# Designing a nanobody against a ribosomal subunit interface protein, one mutation at a time

The target is a ribosomal subunit interface protein from the DPANN group; the sequence here may be one domain of it.

Target: MEPIQIIGMDKIENDVDRETVNKIVNIYYEKIQRSLKNITNVTLHVKSHSKGGKAKKWDLRVKVIAPTKVFEAQESDWELARTLHRVFKNIEREIEHYFKD

Starting nanobody: QVQLQESGGGLVQPGGSLRLSCAASGTTYKIFLMGWYRQAPGKERELVASIFLSGTTRYAESVEGRFTISRDNVKNTLYLQMNSLKPEDTAMYYCRDQIWQSWGQGTQVTVSS

Predicted complex (target, then binder):
Amino acid sequence: MEPIQIIGMDKIENDVDRETVNKIVNIYYEKIQRSLKNITNVTLHVKSHSKGGKAKKWDLRVKVIAPTKVFEAQESDWELARTLHRVFKNIEREIEHYFKD
Amino acid sequence: QVQLQESGGGLVQPGGSLRLSCAASGTTYKIFLMGWYRQAPGKERELVASIFLSGTTRYAESVEGRFTISRDNVKNTLYLQMNSLKPEDTAMYYCRDQIWQSWGQGTQVTVSS
Repeated sequence: MEPIQIIGMDKIENDVDRETVNKIVNIYYEKIQRSLKNITNVTLHVKSHSKGGKAKKWDLRVKVIAPTKVFEAQESDWELARTLHRVFKNIEREIEHYFKD
Repeated sequence: QVQLQESGGGLVQPGGSLRLSCAASGTTYKIFLMGWYRQAPGKERELVASIFLSGTTRYAESVEGRFTISRDNVKNTLYLQMNSLKPEDTAMYYCRDQIWQSWGQGTQVTVSS
């Protein structure tokens, strides 16, 4: 039972964004743990790109390593919450397809 | 910057009980995915118990049935109730926030006659 690793934690600079990451990641991490019993590693890579000093574009990559399969997804968007939901939902879809086939 | 402070360790006889606490501070958000780890002398740190957002708990096989992890969301505090303690439970115990990868300073638990 491995904890999630967040790479690029320094890109999450304010408490509002940290709360967003905390809430959403907890929801999906628990769902992933229920669907995969022997996860070796779960990683969230956070990148952000500021343009004009006001807008921030998020680039998020999630990687889930299990004994027989690696699941990976990447999403980019201007809103952190939407990007998190998209990338984790893609991971869930990959897991579902893996077990149906 | 999240800061974690463990407390409640001490010396106890085999069969005894201790309750560990881990207080989180330095943040305005709640910490949900938390775990207790331990490190015995000469050994690597190992996960002992975890608690998820839903309140679902998981335990290492060596402590299941004897230890209980719990969380007080109002106080932002994590607990580990340790019952039926054995000499092999002797270790430094750490709490950890799994999202932000913060560690506490640790609290020593010593089980000896």

Both the structures and the binding outcomes below are predictions computed from modelled complexes of the two proteins; nothing was measured.

## 1. L33R and F52I

This variant combined L33R in CDR1 with F52I in CDR2 (residues are numbered straight along each chain), and it was a poorer predicted binder than the starting design, which stayed the parent. The parent's Leu33 packed against the target's Tyr29 and made a backbone hydrogen bond to Asn26. Its Phe52 lay across the target's Met1, Tyr29, Glu30 and Gln33. With both changed, the model gave no reliable placement. Arginine's charge may suit the spot beside Tyr29 less well than leucine did, but the two mutations can't be separated.

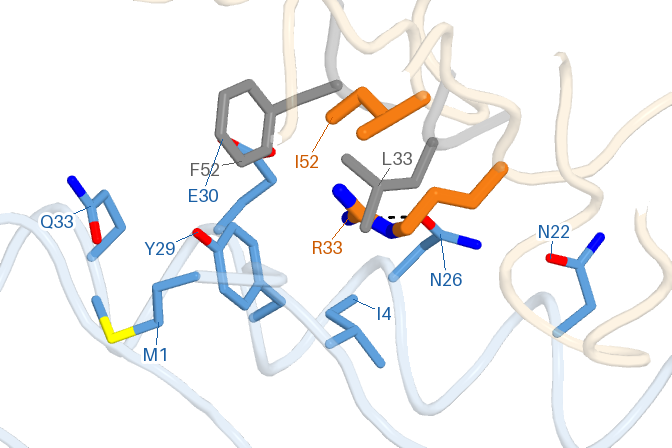
Close-up of L33R and F52I, with the old side chains in gray, the new ones in orange and the target's residues, including Asn26, Tyr29 and Glu30, in blue. Dashes in these pictures mark polar contacts in a single prediction; the text goes by what most predictions agree on, which may be fewer bonds.

## 2. L53F and S54T

Here two neighbours in CDR2 changed, L53F and S54T, and the model rated the variant less likely to bind. The parent was kept. Its Leu53 packed on the target's Asn26 and Ile27, while Ser54 hydrogen-bonded to Glu30 through both its backbone and its side chain. The variant's interface was too uncertain to read. Both new side chains are bulkier, which may have disturbed a close fit, though either one could be responsible.

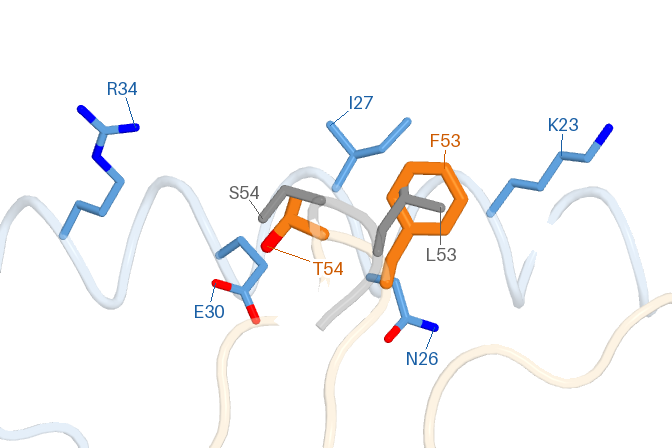
Close-up of L53F and S54T, with the target's Asn26, Ile27 and Glu30 among the residues drawn.

## 3. Y29F, R58M and Q101N

This variant joined Y29F in CDR1, R58M in CDR2 and Q101N in CDR3. Its predicted affinity was about the same as the parent's, so the parent did not change. The binder's Phe29 kept the packing of Tyr29 on the target's Glu19 and Asn22, which suggests that the ring matters more there than the hydroxyl. Met58 gained packing on Met1. Asn101, however, lost glutamine's side-chain hydrogen bond to the backbone of Ile6 and its packing on Met9, and the binder's Phe32 let go of Asn26. These gains and losses may roughly cancel.

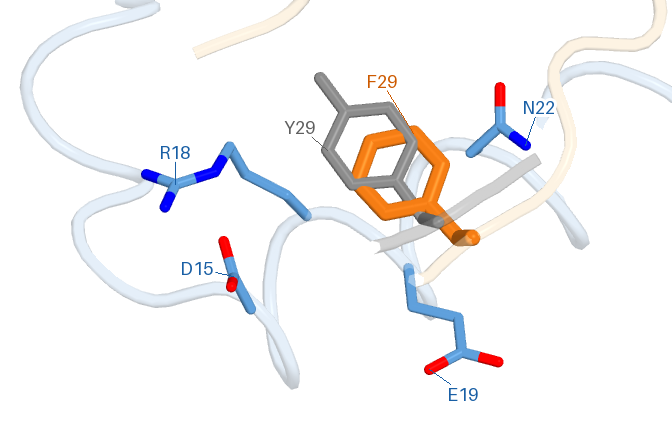
Close-up of Y29F, with the target's Arg18, Glu19 and Asn22 among the residues drawn.

## 4. K30P and I99F

With K30P in CDR1 and I99F in CDR3, the variant was a better predicted binder and became the new parent. Pro30 kept the backbone hydrogen bond that Lys30 had made to the target's Asn22. At position 99, isoleucine had packed on Ile6, Val25 and Asn26; phenylalanine held the first two and added Ile4, Val21 and Asn22. The binder's Phe32 also gained packing on Ile4 and Tyr29, and a backbone hydrogen bond to Asn22. A larger, nonpolar ring plausibly fills this greasy patch better, but K30P came along with it and may share the credit.

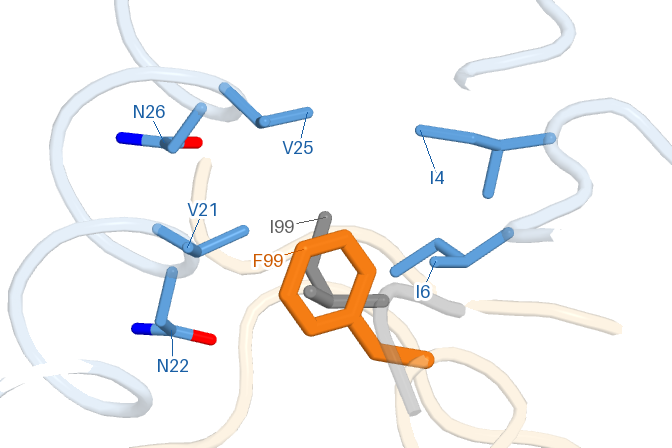
Close-up of I99F, with the target's Ile4, Ile6, Val21 and Val25 among the residues drawn.

## 5. L33P and F99Y

L33P in CDR1 and F99Y in CDR3 were tried together, and the variant was expected to bind far more weakly. The parent was retained. Its Leu33 now only grazed the target's Pro3 and Ile4, whereas Phe99 was surrounded by Ile4, Ile6, Val21, Asn22 and Val25. No trustworthy interface came out of the model for the variant. Tyrosine would bring a polar hydroxyl to a mostly nonpolar patch, a possible cost, but proline at 33 could equally have done the harm.

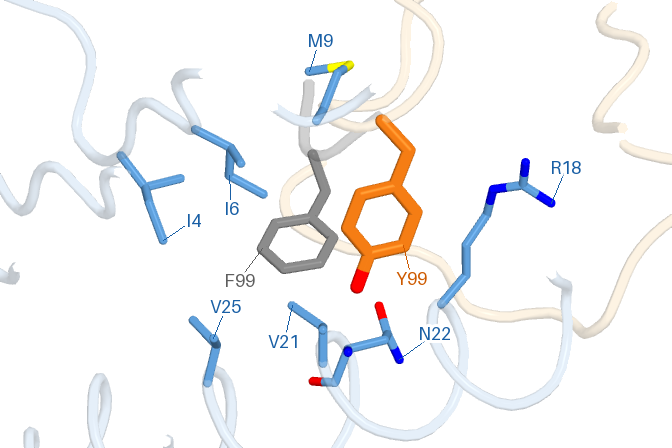
Close-up of F99Y, with the variant laid onto the earlier design's pose and the target's Ile4, Ile6, Val21 and Val25 among the residues drawn.

## 6. F32D, F52M and Q101L

This variant carried F32D in CDR1, F52M in CDR2 and Q101L in CDR3, and its predicted affinity fell sharply, leaving the parent in place. In that parent, Phe32 packed on the target's Ile4, Val25, Asn26 and Tyr29 and made a backbone hydrogen bond to Asn22. Phe52 packed on Tyr29, and Gln101 on Met9. The model found no dependable arrangement for the replacements. Putting aspartate's negative charge near Ile4 and Val25 is a likely problem, though the other two mutations can't be cleared.

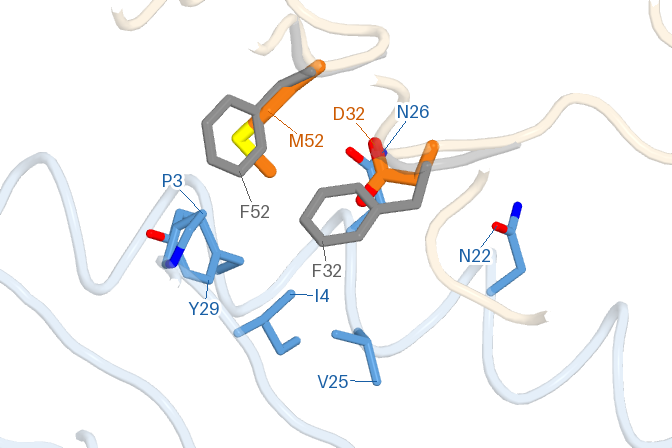
Close-up of F32D and F52M, with the variant laid onto the earlier design's pose and the target's Ile4, Val25, Asn26 and Tyr29 among the residues drawn.

## 7. L33V and Q101F

L33V in CDR1 and Q101F in CDR3 made a much poorer predicted binder, and the parent carried on unchanged. Leu33 had touched the target's Pro3 and Ile4 only lightly, and Gln101 had packed on Met9. Neither contact looks important enough to account for so large a drop, and the variant's own interface could not be modelled with confidence. The contacts leave this result unexplained.

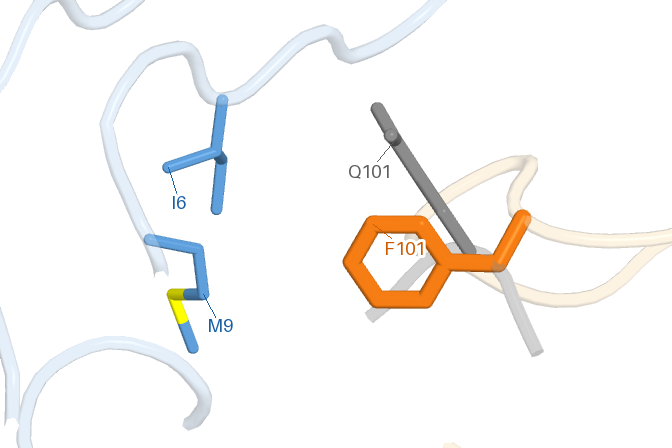
Close-up of Q101F, with the target's Ile6 and Met9 drawn.

## 8. Y29I, R58H and F99E

This variant combined Y29I in CDR1, R58H in CDR2 and F99E in CDR3. By the model it was far less likely to bind, and the parent stayed. The binder's Tyr29 had packed on the target's Arg18, Glu19 and Asn22, Arg58 had hydrogen-bonded to Tyr29 and Gln33, and Phe99 had filled the patch around Ile6 and Val21. None of these contacts could be confirmed afterwards. Glutamate's charge is a poor match for those nonpolar neighbours, which may explain part of the loss.

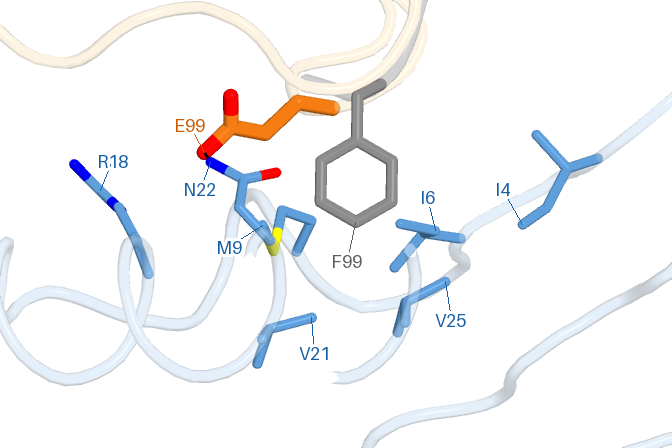
Close-up of F99E, with the target's Ile4, Ile6, Val21 and Val25 among the residues drawn.

## 9. W100F

W100F in CDR3, made alone, gave a far poorer predicted binder, so the parent kept Trp100. That tryptophan packed on the target's Ile6, Ile12, Arg18 and Val21. Phenylalanine is also aromatic but smaller, and in this parent it may have covered too little of that surface. With no other mutation present, the predicted loss belongs to this swap, at least in this setting.

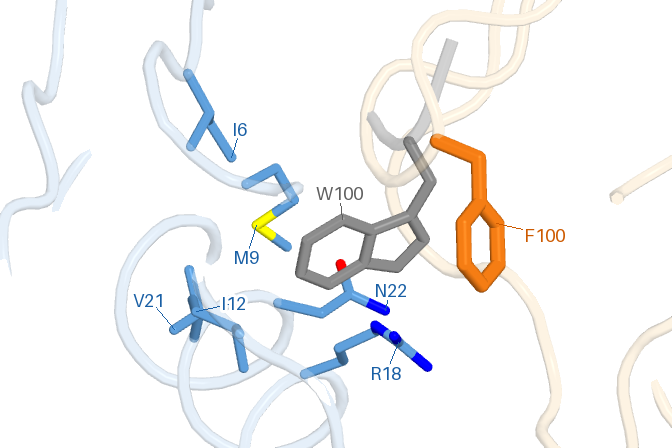
Close-up of W100F, with the target's Ile6, Ile12, Arg18 and Val21 among the residues drawn.

## 10. P30A, L33D and W100N

P30A and L33D in CDR1 joined W100N in CDR3, and the combination was expected to reduce affinity greatly. The parent was not replaced. Its Pro30 made a backbone hydrogen bond to the target's Asn22, Leu33 lay lightly near Pro3 and Ile4, and Trp100 packed on Ile6, Ile12, Arg18 and Val21. The model placed none of the new residues reliably. Asparagine is small and polar, so it would probably cover that last patch badly, but three changes at once blur the cause.

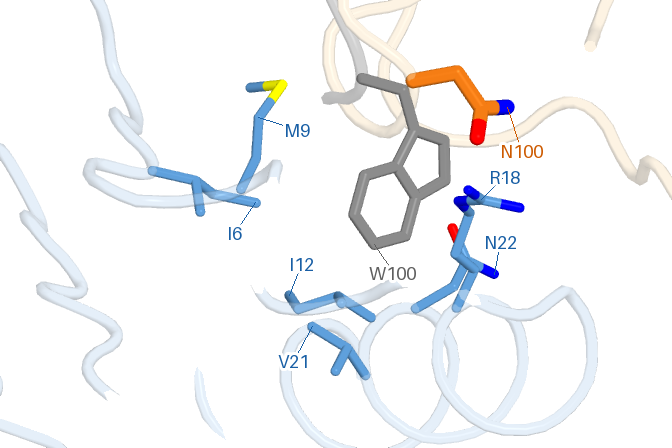
Close-up of W100N, with the variant laid onto the earlier design's pose and the target's Ile6, Ile12, Arg18 and Val21 among the residues drawn.

## 11. Y29N, F52Y and L53P

Y29N in CDR1 came with F52Y and L53P in CDR2, and the predicted affinity dropped steeply; the parent remained. Its Tyr29 packed on the target's Arg18, Glu19 and Asn22, its Phe52 on the target's Tyr29, and its Leu53 on Asn26. The variant yielded no clear interface. Asparagine lacks the ring that covered the Arg18 and Glu19 side of the site, one plausible cause among three.

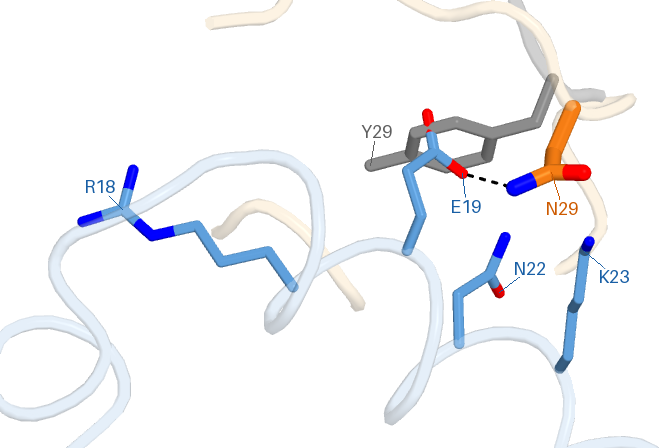
Close-up of Y29N, with the target's Arg18, Glu19 and Asn22 among the residues drawn.

## 12. Y29F, F52L and W100F

This variant brought together Y29F in CDR1, F52L in CDR2 and W100F in CDR3. It was a far better predicted binder and became the new parent. The binder's Phe29 kept all of Tyr29's packing, and Leu52 held the target's Tyr29 while adding Glu30. Phe100 packed only on Arg18. Around them, Thr56 gained a hydrogen bond to Glu30, Leu33 packed on Tyr29 and Phe32 on Asn22, while Gln98 lost a hydrogen bond to Glu2 and Phe99 lost Ile4 and Val25. W100F had done badly alone, so its effect seems to depend on its partners; the contacts don't show why.

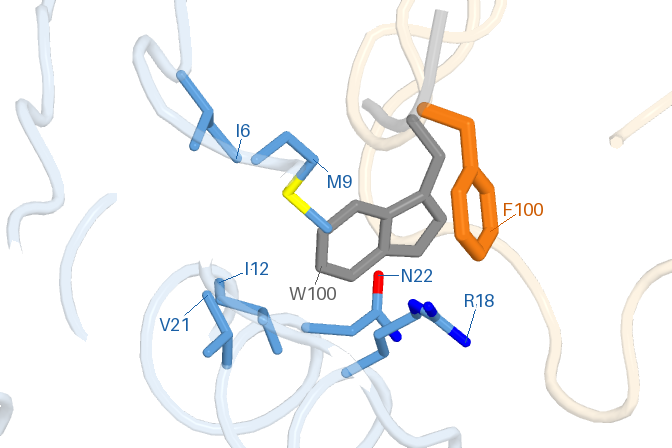
Close-up of W100F, with the target's Ile6, Ile12, Arg18 and Val21 among the residues drawn.

## 13. R96I

R96I, a single mutation in CDR3, made a poorer predicted binder, and the parent kept its arginine. Arg96 had formed a salt bridge with the target's Glu2, while Ile96 hardly met that residue. An uncharged side chain cannot replace the pairing of opposite charges, which probably accounts for the loss.

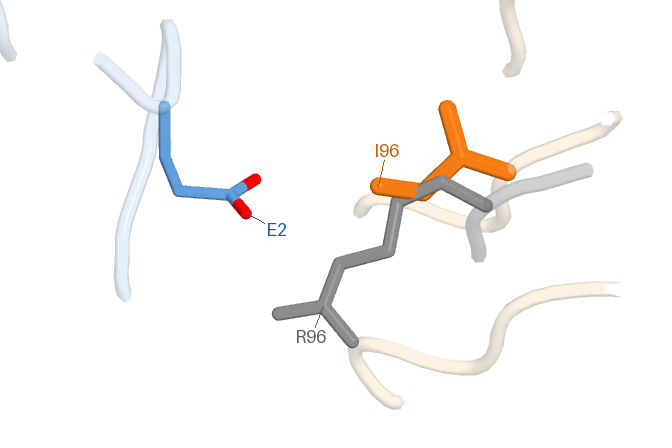
Close-up of R96I, with the target's Glu2 drawn.

## 14. T28S, F29L and F99S

T28S and F29L in CDR1 were combined with F99S in CDR3, and by the model the variant was much less likely to bind. The parent went forward as it was. Thr28 had only brushed the target's Asp15, but Phe29 packed on Arg18, Glu19 and Asn22, and Phe99 on Ile6, Met9, Arg18, Val21 and Asn22. The variant's contacts could not be resolved. Serine is too small and polar to fill the space of a phenylalanine, so F99S is a reasonable suspect, though not a proven one.

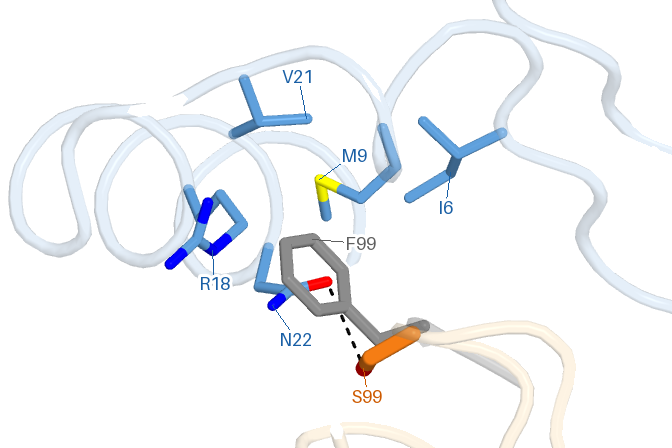
Close-up of F99S, with the target's Ile6, Met9, Arg18, Val21 and Asn22 drawn.

## 15. Q98F

Q98F, alone in CDR3, was expected to enhance affinity, and the variant became the new parent. Gln98 had packed on the target's Pro3 and Ile4; Phe98 kept both and added Glu2. A nonpolar ring probably suits Pro3 and Ile4 better than a polar amide does, and here the predicted gain belongs to one mutation.

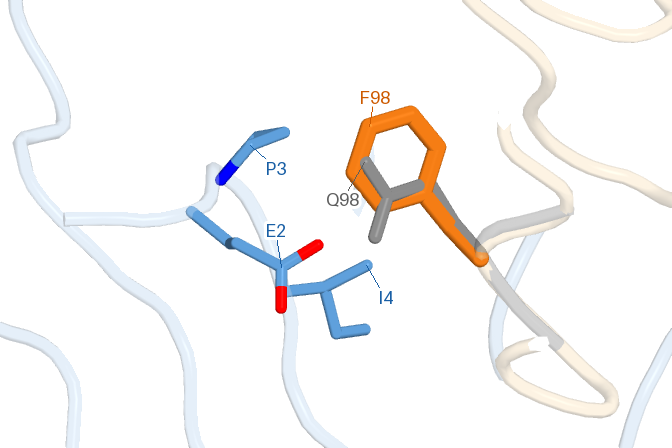
Close-up of Q98F, with the target's Glu2, Pro3 and Ile4 drawn.

## 16. F29R, F98Q and F99Y

F29R in CDR1 was joined by F98Q and F99Y in CDR3, and the result was a far poorer predicted binder, so the parent held. F98Q simply undid the previous gain, which had been more modest than this drop, so F29R, F99Y or both probably contributed. The model offered no firm contacts for the variant. Arginine at 29 would replace a ring that packed beside the target's Arg18 with a side chain of the same charge, a plausible source of repulsion.

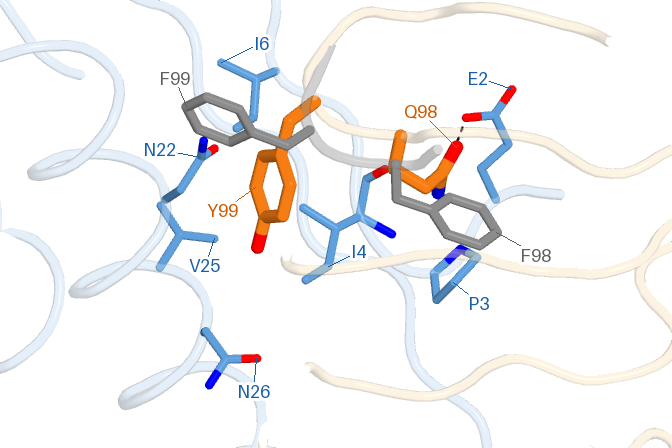
Close-up of F99Y and F98Q, with the target's Glu2, Pro3, Ile4 and Ile6 among the residues drawn.

## 17. L53F and Q101I

With L53F in CDR2 and Q101I in CDR3, predicted affinity decreased greatly, and the parent was kept. Leu53 had little contact with the target's Asn26, but Gln101 used its side chain to hydrogen-bond to the backbone of Ile6. Isoleucine's side chain cannot do that. Still, Q101N had lost the same bond in the starting design with no clear penalty, so the bond may not be the whole story.

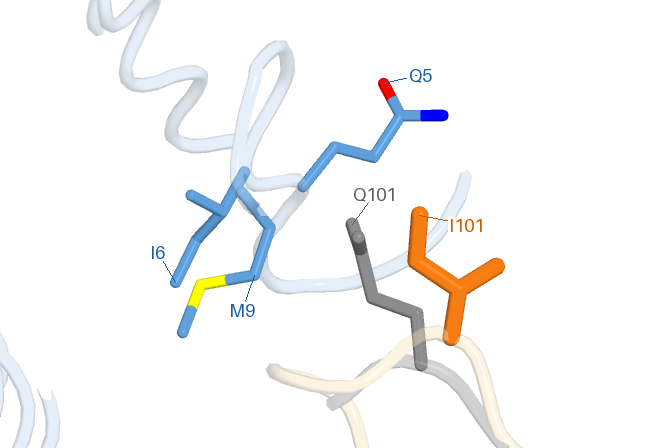
Close-up of Q101I, with the variant laid onto the earlier design's pose and the target's Gln5, Ile6 and Met9 drawn.

## 18. F29Q

F29Q, a lone change in CDR1, turned the parent into a far poorer predicted binder and was not adopted. Phe29 had packed on the target's Arg18, Glu19 and Asn22; Gln29 kept only Glu19. Elsewhere, Thr56 lost its hydrogen bond to Glu30, and Phe99 its packing on Arg18. Glutamine has no ring, which likely explains the thinner coverage.

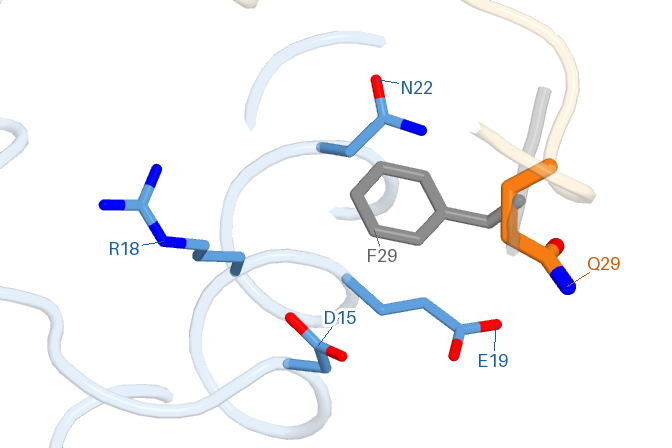
Close-up of F29Q, with the target's Arg18, Glu19 and Asn22 among the residues drawn.

## What this target wants from a binder

The best design overall is the Q98F variant, a far better predicted binder than the starting nanobody.

Final design: QVQLQESGGGLVQPGGSLRLSCAASGTTFPIFLMGWYRQAPGKERELVASILLSGTTRYAESVEGRFTISRDNVKNTLYLQMNSLKPEDTAMYYCRDFFFQSWGQGTQVTVSS

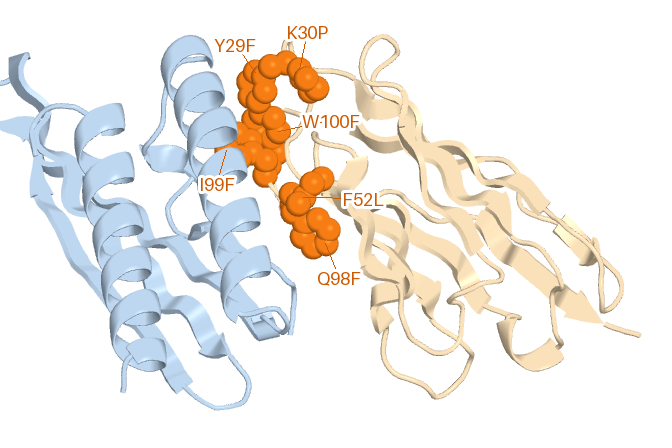
The whole final complex, with the target in pale blue, the binder in pale orange and the side chains that differ from the start as orange spheres.

The predictions favor a row of aromatic side chains from CDR1 and CDR3. At 29, a ring should cover the target's Arg18, Glu19 and Asn22: glutamine failed there alone, and isoleucine, leucine, asparagine and arginine all appeared in losing combinations. At 99, phenylalanine suits the patch around Ile6 and Val21, while tyrosine, glutamate and serine each sat in variants that fared far worse. At 98, phenylalanine beat glutamine in a clean comparison. Phe32 also looks worth keeping, though its only replacement, aspartate, came with other changes.

Position 100 is a warning about context: phenylalanine hurt alone but belonged to a winning trio. Leucine at 52 came from that same trio, so its own share is unknown.

Polar contacts matter at the edges. Arg96 should stay to pair with Glu2, and Ser54 and Thr56 are worth keeping for their hydrogen bonds to Glu30. Gln101 is the safer choice for reaching the backbone of Ile6, and Leu33 is best left alone, since all four replacements were in losing variants, though never by themselves. Above all, the predictions advise against putting charged or small polar side chains where the rings meet the target.